The target was an addiction module toxin of the RelE/StbE family, from the Rhizobium/Agrobacterium group.

Target sequence: MKIIWTPLGSRDRDDVYDFIEAENPSAAITMDASVEKQLLHLALHPKLGRPGRVAGTRELVIHPRYMIIYDIEADHIRILRLLHTARQWPPRKS

Starting minibinder sequence: MSIYEKYKKLYKEYLEVVKEVEPDISPEEIYNISGKKRRELLKNGLKNPEYRKILEKEREADEVLDEMVEEILKELQ

Predicted structure:
């Protein structure tokens, strides 16, 4: 099943990358690669996440500090948001 | 209408606008690229005045996703 990022989901991913990069550029690259690996697992198992707090969505913790909010369409999975699990949103707004 | 149903409607409308303006670029290509690359593609597309329709519909959908986060954050407290 294909993975599609919404515009805001993609901006969330950029914000996380930029936040980590400011502290450790190598960690940002590694984290982003880890996100891609977790999404490959999700594509194979679309219901891997739990039913989300918003009806119709699902949530998957992809890293101890980050989770995605997504939905399942007939032929693809849409990544709606990428959020910090410690509830600091948006993470880049320092 | 639920916030999720509202988003689904706006996302469908967004894809329809994208197909009108950029018939050769799939929505998956636009959204599967990292946000930095996506911003560069949108920036180049702004040379075409019709691309403003894409941005307007995108903004409408973004507002609904922001409401979704607000509901989630209430749960987490």
């Amino acid at each position: 099943m294909k993975i599609i990022w919404t515009p805001l989901g993609s901006r969330d991913r950029d914000d996380v990358y930029d936040f980590i990069e400011a502290e450790n550029p190598s960690a940002a690259i590694t984290m982003d690669a880890s996100v891609e690996k977790q999404l490959l697992h999700l594509a194979l198992h679309p219901k891997l996440g739990r039913p989300g707090r918003v009806a119709g969505t699902r949530e998957l913790v992809i890293h101890p500090r980050y989770m995605i909010i997504y939905d399942i369409e007939a032929d693809h999975i849409r990544i709606l948001r990428l959020l910090h699990t410690a509830r600091q949103w948006p993470p880049r707004k320092s | 209408m639920s916030i999720y149903e509202k988003y689904k409607k706006l996302y469908k409308e967004y894809l329809e606008v994208v197909k009108e303006v950029e018939p050769d670029i799939s929505p998956e290509e636009i959204y599967n690229i990292s946000g930095k690359k996506r911003r560069e593609l949108l920036k180049n597309g702004l040379k075409n005045p019709e691309y403003r329709k894409i941005l307007e519909k995108e903004r409408e959908a973004d507002e609904v996703l922001d409401e979704m986060v607000e509901e989630i954050l209430k749960e987490l407290q």

Every structure and every change in binding described here was computed, and none was measured.

The first variant combined R38F, R39H and M68K, and it underperformed the starting design in silico. On the binder's fourth helix, Met68 had rested against the target's Val54 and Thr57, a patch that probably suited a charged lysine poorly. On the third helix, binder Arg38 had sat near the like charge of target Arg11, while Arg39 had no consistent partner. The variant could not be placed reliably on the target, so any benefit from removing that repulsion went unseen.

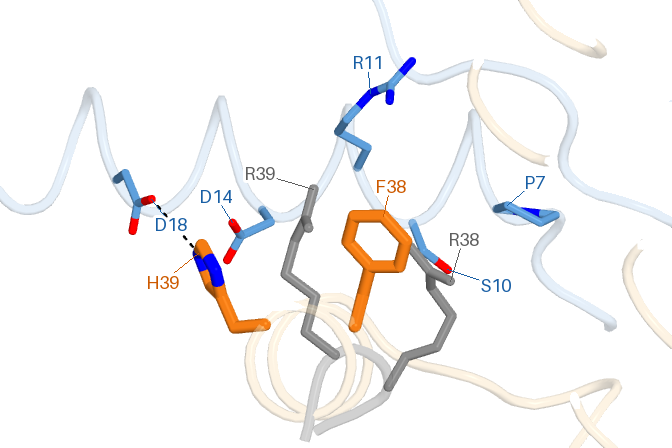
R38F and R39H are shown near target Arg11, Asp14 and Asp18, with old side chains in gray, new ones in orange and target residues in blue. Only one of the repeated predictions is pictured each time, with dashes for its possible hydrogen bonds; only those that persist from model to model count as bonds in the text.

Pairing Y31N with E75Q gave a predicted gain over the starting design. Near the end of the fourth helix, binder Gln75 still lay against target Arg53 and added a hydrogen bond to its backbone. In the second helix, Asn31 kept the contact with target Ile4, but the binder lost backbone hydrogen bonds from position 31 to target Trp5 and from Ile33 to target Ser10. The new bond may have outweighed those losses, though neither swap was tested alone. This became the best design so far.

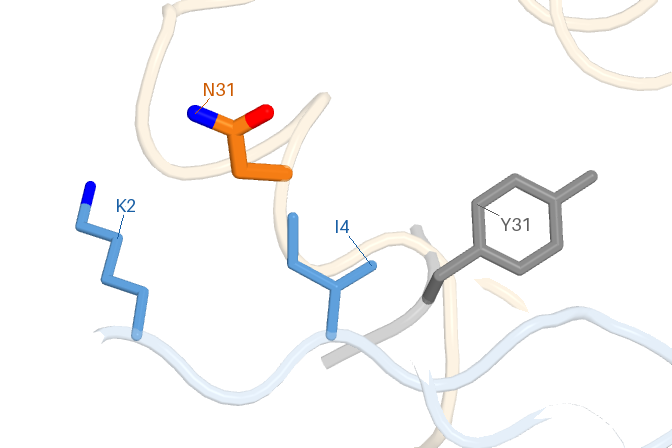
Y31N is shown beside target Lys2 and Ile4, with the old binder laid onto the new pose.

Y11E, R38W and L65Q, added to that design, brought a large predicted loss. Binder Leu65, on the fourth helix, had nestled among target Leu8, Leu80 and Arg81, where a polar amide would plausibly be a poor substitute. Binder Tyr11 had leaned on target Arg78, and Arg38 on target Pro7 and Arg11. With all three sites changed and no dependable model of the complex, the blame could not be divided.

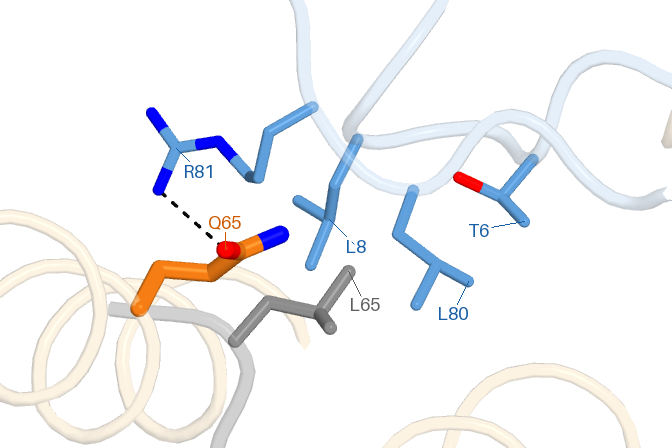
L65Q is shown among target Thr6, Leu8, Leu80 and Arg81.

The swaps S34G, R39E and M68A were together predicted to impair binding. The binder's loop residue Ser34 had only grazed target Trp5 and Ser10, and its Arg39 made no lasting contact. Met68, however, had covered target Val54, Thr57 and Leu80. Alanine could hardly fill that space, making lost packing a reasonable guess, although the variant's position on the target remained uncertain.

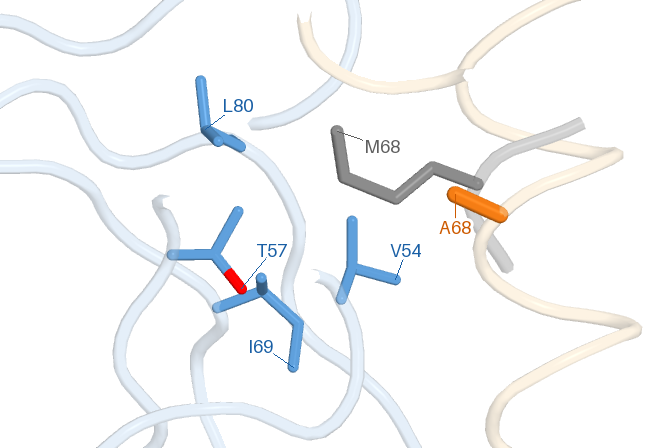
M68A is shown with target Val54, Thr57, Ile69 and Leu80.

A variant carrying Y4K and S34Y fell far below the best design so far in silico. Tyr4, on the binder's first helix, had lain across target Gly56, Thr57 and Asp71 and hydrogen-bonded to the aspartate. Lysine might seem a natural partner for that acid, yet no convincing complex emerged. The site may have needed an uncharged packing surface, or the bulky ring introduced into the binder's loop may have interfered.

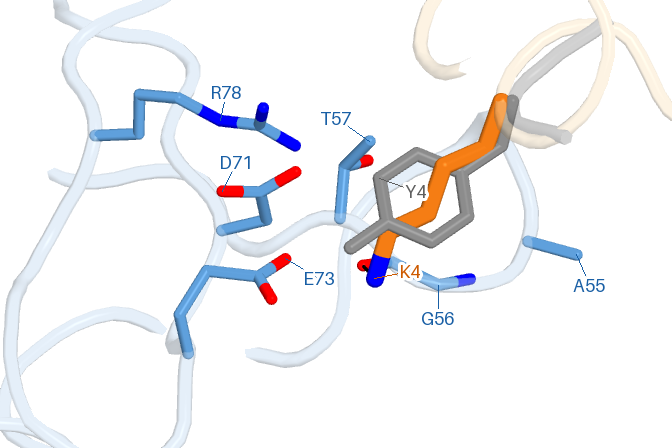
Y4K is shown near target Gly56, Thr57 and Asp71.

Next came Y7L, L65Q and V69F, which were predicted to impair binding severely. Binder Tyr7 and Leu65 had both touched target Leu80, while Val69 had met target Arg81 and Leu83. The swaps removed a ring, introduced a polar group and added bulk along one largely hydrophobic stretch. Any of these could have spoiled the fit, and the new arrangement was too uncertain to say which.

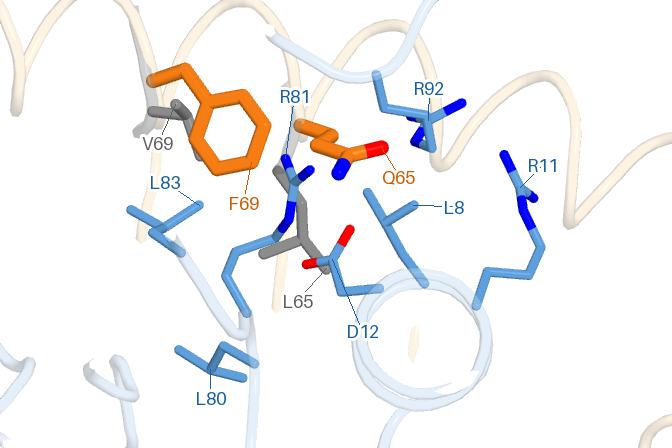
L65Q and V69F are shown near target Leu8, Leu80, Arg81 and Leu83, with the variant laid onto the earlier design's pose.

With K8D, R39I and L65V, the outcome was a large predicted loss. Valine kept binder position 65 hydrophobic, but it is shorter than leucine and less comfortable in a helix. Binder Lys8 had brushed target Glu73 and Arg78, so an aspartate there may have been repelled by the glutamate. Position 39 had no stable contact to lose. These remained inferences, since the variant found no well-defined placement.

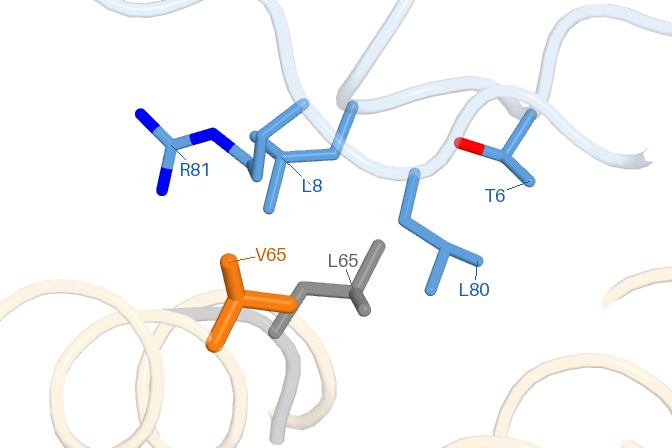
L65V is shown with target Thr6, Leu8, Leu80 and Arg81.

Two swaps in the first helix, Y4R and Y11Q, made a variant that underperformed badly in silico. They removed the binder rings that had rested on the target's Gly56, Thr57 and Asp71 patch and on its Arg78, leaving no trustworthy bound structure. Like lysine earlier, arginine at position 4 brought no evident reward from the nearby acid, though it too had a companion swap.

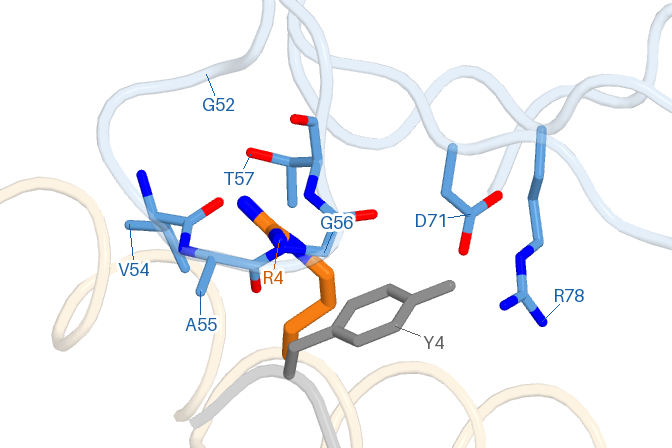
Y4R is shown near target Gly56, Thr57 and Asp71, with the variant laid onto the earlier design's pose.

Y4K was then paired with N31Y, and the predicted loss was again large. The second swap merely restored the binder's original tyrosine, which had touched target Ile4 in the starting complex. Suspicion therefore fell mainly on the lysine, which replaced the ring lying over target Gly56, Thr57 and Asp71. The new contacts could not be established.

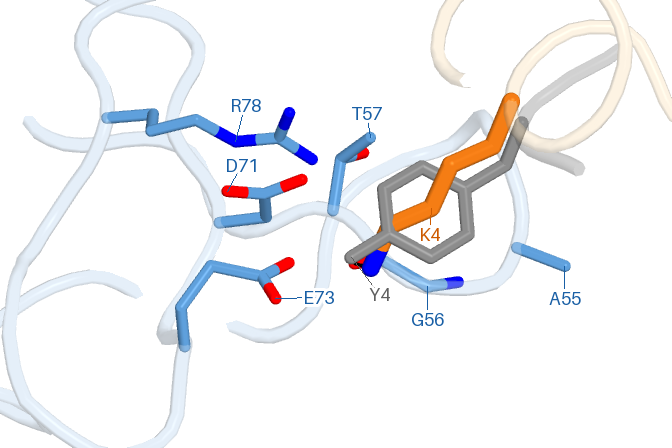
Y4K is shown with target Ala55, Gly56, Thr57 and Asp71.

The combination of K8L, N31I and D62Q was predicted to weaken binding sharply. On the fourth helix, binder Asp62 had touched target Leu8 and formed a salt bridge with target Arg11, a charge pairing that neutral glutamine cannot reproduce. Binder Lys8 had made only glancing contacts, and Asn31 had rested on target Ile4. The salt bridge was thus a plausible cause, but no reliable complex was available to support the idea.

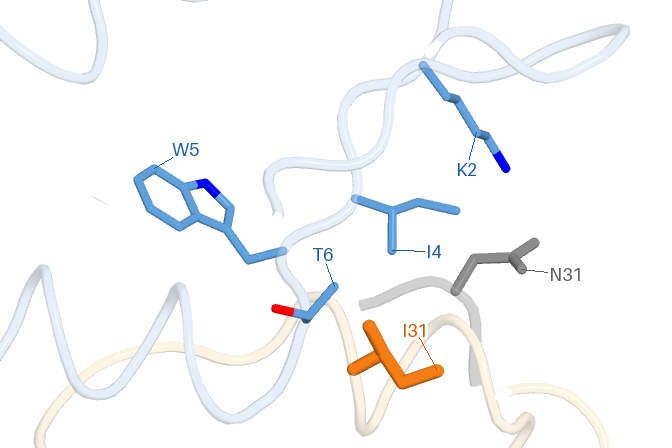
N31I is shown beside target Lys2, Ile4, Trp5 and Thr6, with the variant laid onto the earlier design's pose.

Y14M with D62V also underperformed by a wide margin in silico. The binder gave up the first-helix ring that had met target Pro7 and, once more, the acid paired with target Arg11. Its placement became unclear. Two poor results without Asp62 suggested that the charge mattered, although neither isolated it.

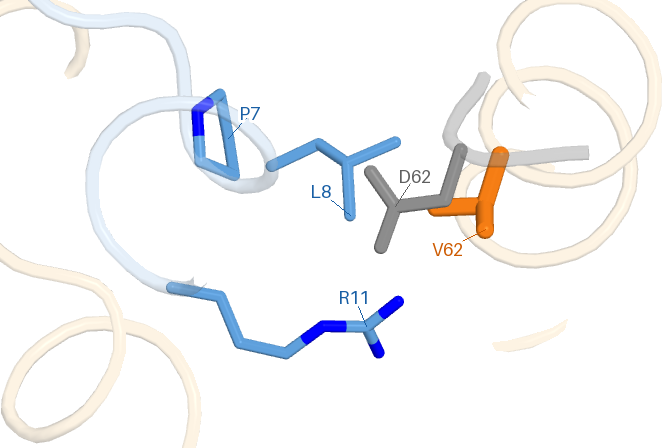
D62V is shown with target Pro7, Leu8 and Arg11.

The single swap Y7F was predicted to improve binding. In the binder's first helix, Tyr7 had contacted target Leu80, whereas Phe7 reached both Leu80 and Arg78. Only a hydroxyl had been removed, so the site appeared to prefer a wholly nonpolar ring. The gain came despite lost packing of binder Tyr14, Arg38 and Leu65 against target Pro7, Arg11 and Leu80, respectively. Phe7 was carried forward alongside Asn31 and Gln75.

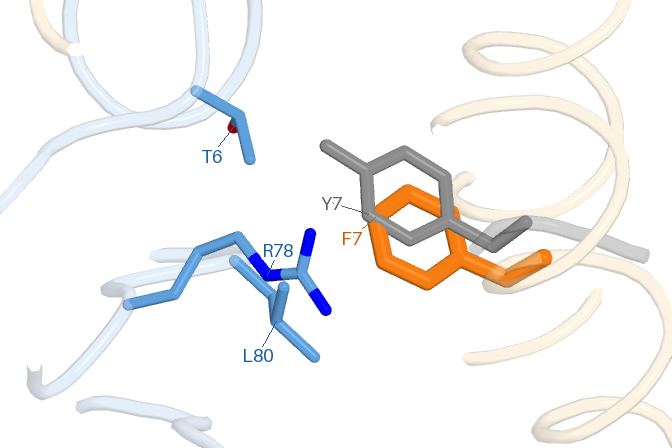
Y7F is shown beside target Thr6, Arg78 and Leu80.

On that background, a variant with Y4M, E56D and M68L outperformed the best design so far in silico. Binder Met4 lost tyrosine's hydrogen bond to target Asp71, but still covered Gly56, Thr57 and Asp71 and also reached Leu80. That bond was evidently dispensable. Binder Leu68 retained target Val54 while letting go of Thr57 and Leu80, and position 56 had no regular partner before or after.

Elsewhere, binder Lys8 formed a salt bridge with target Glu73, and Tyr14 and Leu65 recovered their contacts with target Pro7 and Leu80. Better overall packing may explain the result, but no one swap could be credited. All three were kept.

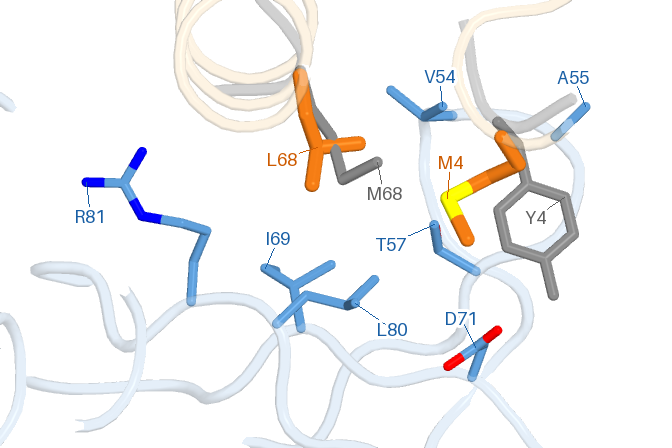
Y4M and M68L are shown with target Val54, Thr57, Asp71 and Leu80.

V69L alone left predicted binding essentially unchanged. On the binder's fourth helix, leucine met target Arg81 and Leu83 just as valine had. There seemed to be room for an extra carbon but no new partner for it, and Val69 stayed.

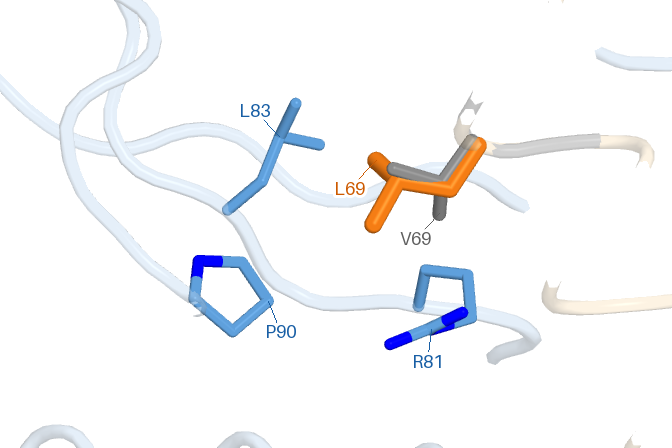
V69L is shown near target Arg81, Leu83 and Pro90.

F7L together with E58R produced a steep predicted loss. Binder Glu58, on the fourth helix, had lain against target Pro7 and formed a salt bridge with Arg11, so reversing its charge probably turned attraction into repulsion. Leucine also replaced the binder ring that now touched target Thr6, Arg78 and Leu80. Both changes could have contributed, and the complex could not be modelled with any certainty.

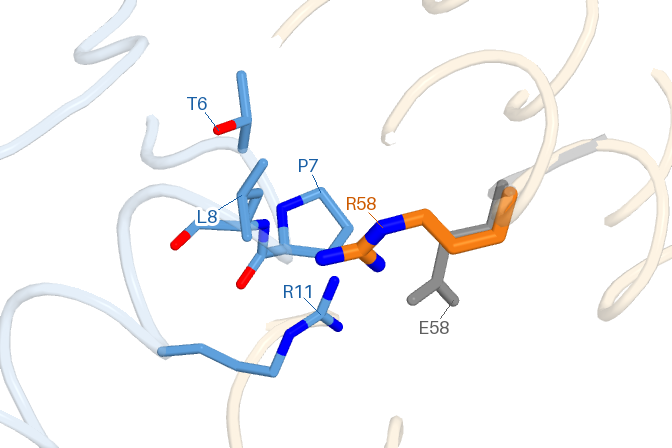
E58R is shown near target Pro7, Leu8 and Arg11, with the variant laid onto the earlier design's pose.

The variant with K8R and S34L roughly matched the best design so far in silico. Binder Arg8 paired with target Asp71 as well as Glu73, but also approached the positive charge of target Arg78. In the loop, Leu34 lost serine's light touch on target Ser10. Binder Glu28 gained a salt bridge with target Lys2 and contact with Ile4, and Asn31 hydrogen-bonded to the backbone of target Trp5, while binder Ile72 left target Val54. The gains and costs may have cancelled, and neither swap was kept.

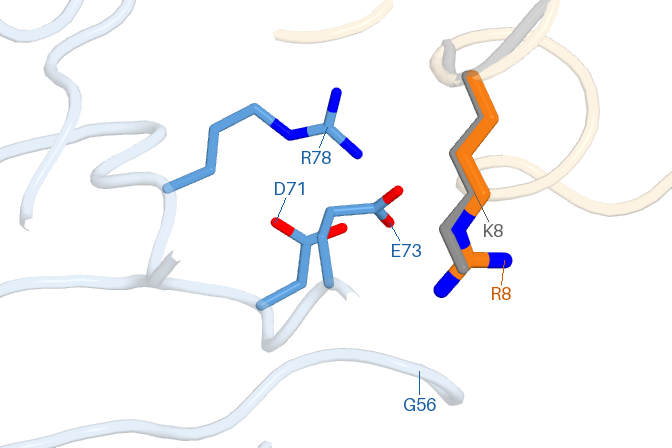
K8R is shown with target Gly56, Asp71, Glu73 and Arg78.

Combining S34G with N44L yielded a predicted gain. Where binder Ser34 had only skimmed target Ser10, the backbone of Gly34 hydrogen-bonded to that serine and to the backbone of target Trp5. Glycine can adopt conformations that other residues resist, which may have let the loop settle closer. Position 44, on the binder's third helix, had no persistent contact in either form, though an indirect contribution remained possible. Both swaps were retained. The earlier loss involving S34G may therefore have come from its companions.

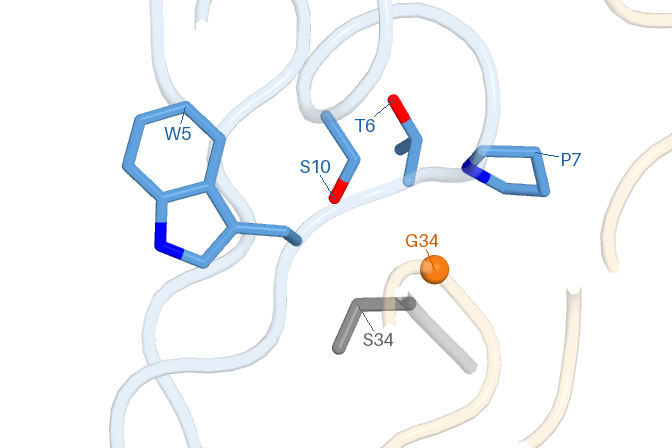
S34G is shown beside target Trp5, Thr6, Pro7 and Ser10, with the old binder laid onto the new pose.

E58Q, made on its own in that design, was predicted to impair binding. Binder Gln58 still touched target Pro7, but the salt bridge to Arg11 was gone. The binder also lost the Gly34 hydrogen bonds and the contact between Arg38 and target Pro7, while Asn31 regained target Ile4. Because glutamine is nearly the same size as glutamate, this was the cleanest evidence that the negative charge mattered.

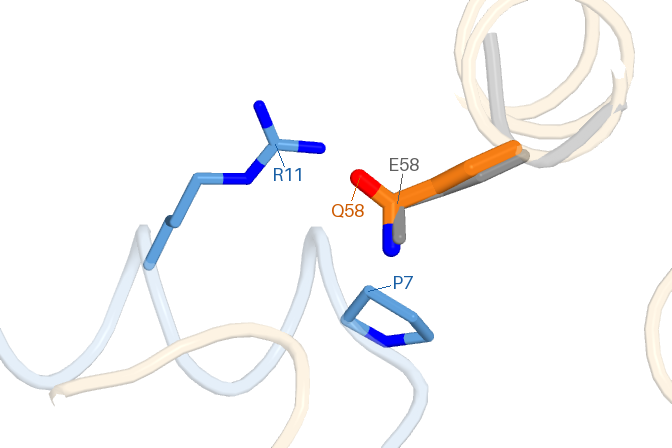
E58Q is shown with target Pro7 and Arg11.

The best design overall was thus the one that added S34G and N44L to Y31N, E75Q, Y7F, Y4M, E56D and M68L. It far outperformed the starting design in silico, and its interface was modelled with confidence.

Final sequence: MSIMEKFKKLYKEYLEVVKEVEPDISPEEINNIGGKKRRELLKLGLKNPEYRKILDKEREADEVLDELVEEILKQLQ

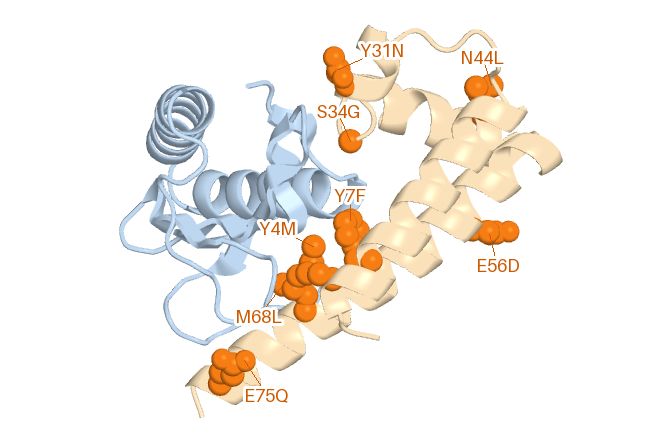
The whole final complex is shown with the target in pale blue, the binder in pale orange and the side chains that differ from the start as orange spheres.

Taken together, the predictions favored a binder whose first and fourth helices laid nonpolar side chains over the target's Leu8, Val54, Thr57, Leu80 and Leu83. That meant methionine at binder position 4, phenylalanine at 7, leucine at 65 and 68, and valine or leucine at 69. Beside them, binder Tyr11 rested on target Thr6 and Arg78, and Tyr14 on target Pro7.

Around this core, the predictions favored acids at binder positions 58 and 62, facing target Arg11. Binder Asp66, which was never varied, paired with target Arg81, and a basic residue at position 8 met target Glu73. The preferred design also hydrogen-bonded to the target's backbone, at Trp5 through a loop glycine at 34 and at Arg53 through a glutamine at 75.

The predictions disfavored variants with a positive charge at binder position 4, leucine at 7, a polar or shorter residue at 65, or lysine or alanine at 68, though each of those warnings came from combined swaps. The best-supported thing to avoid was taking negative charge away from the target's Arg11, above all at binder position 58.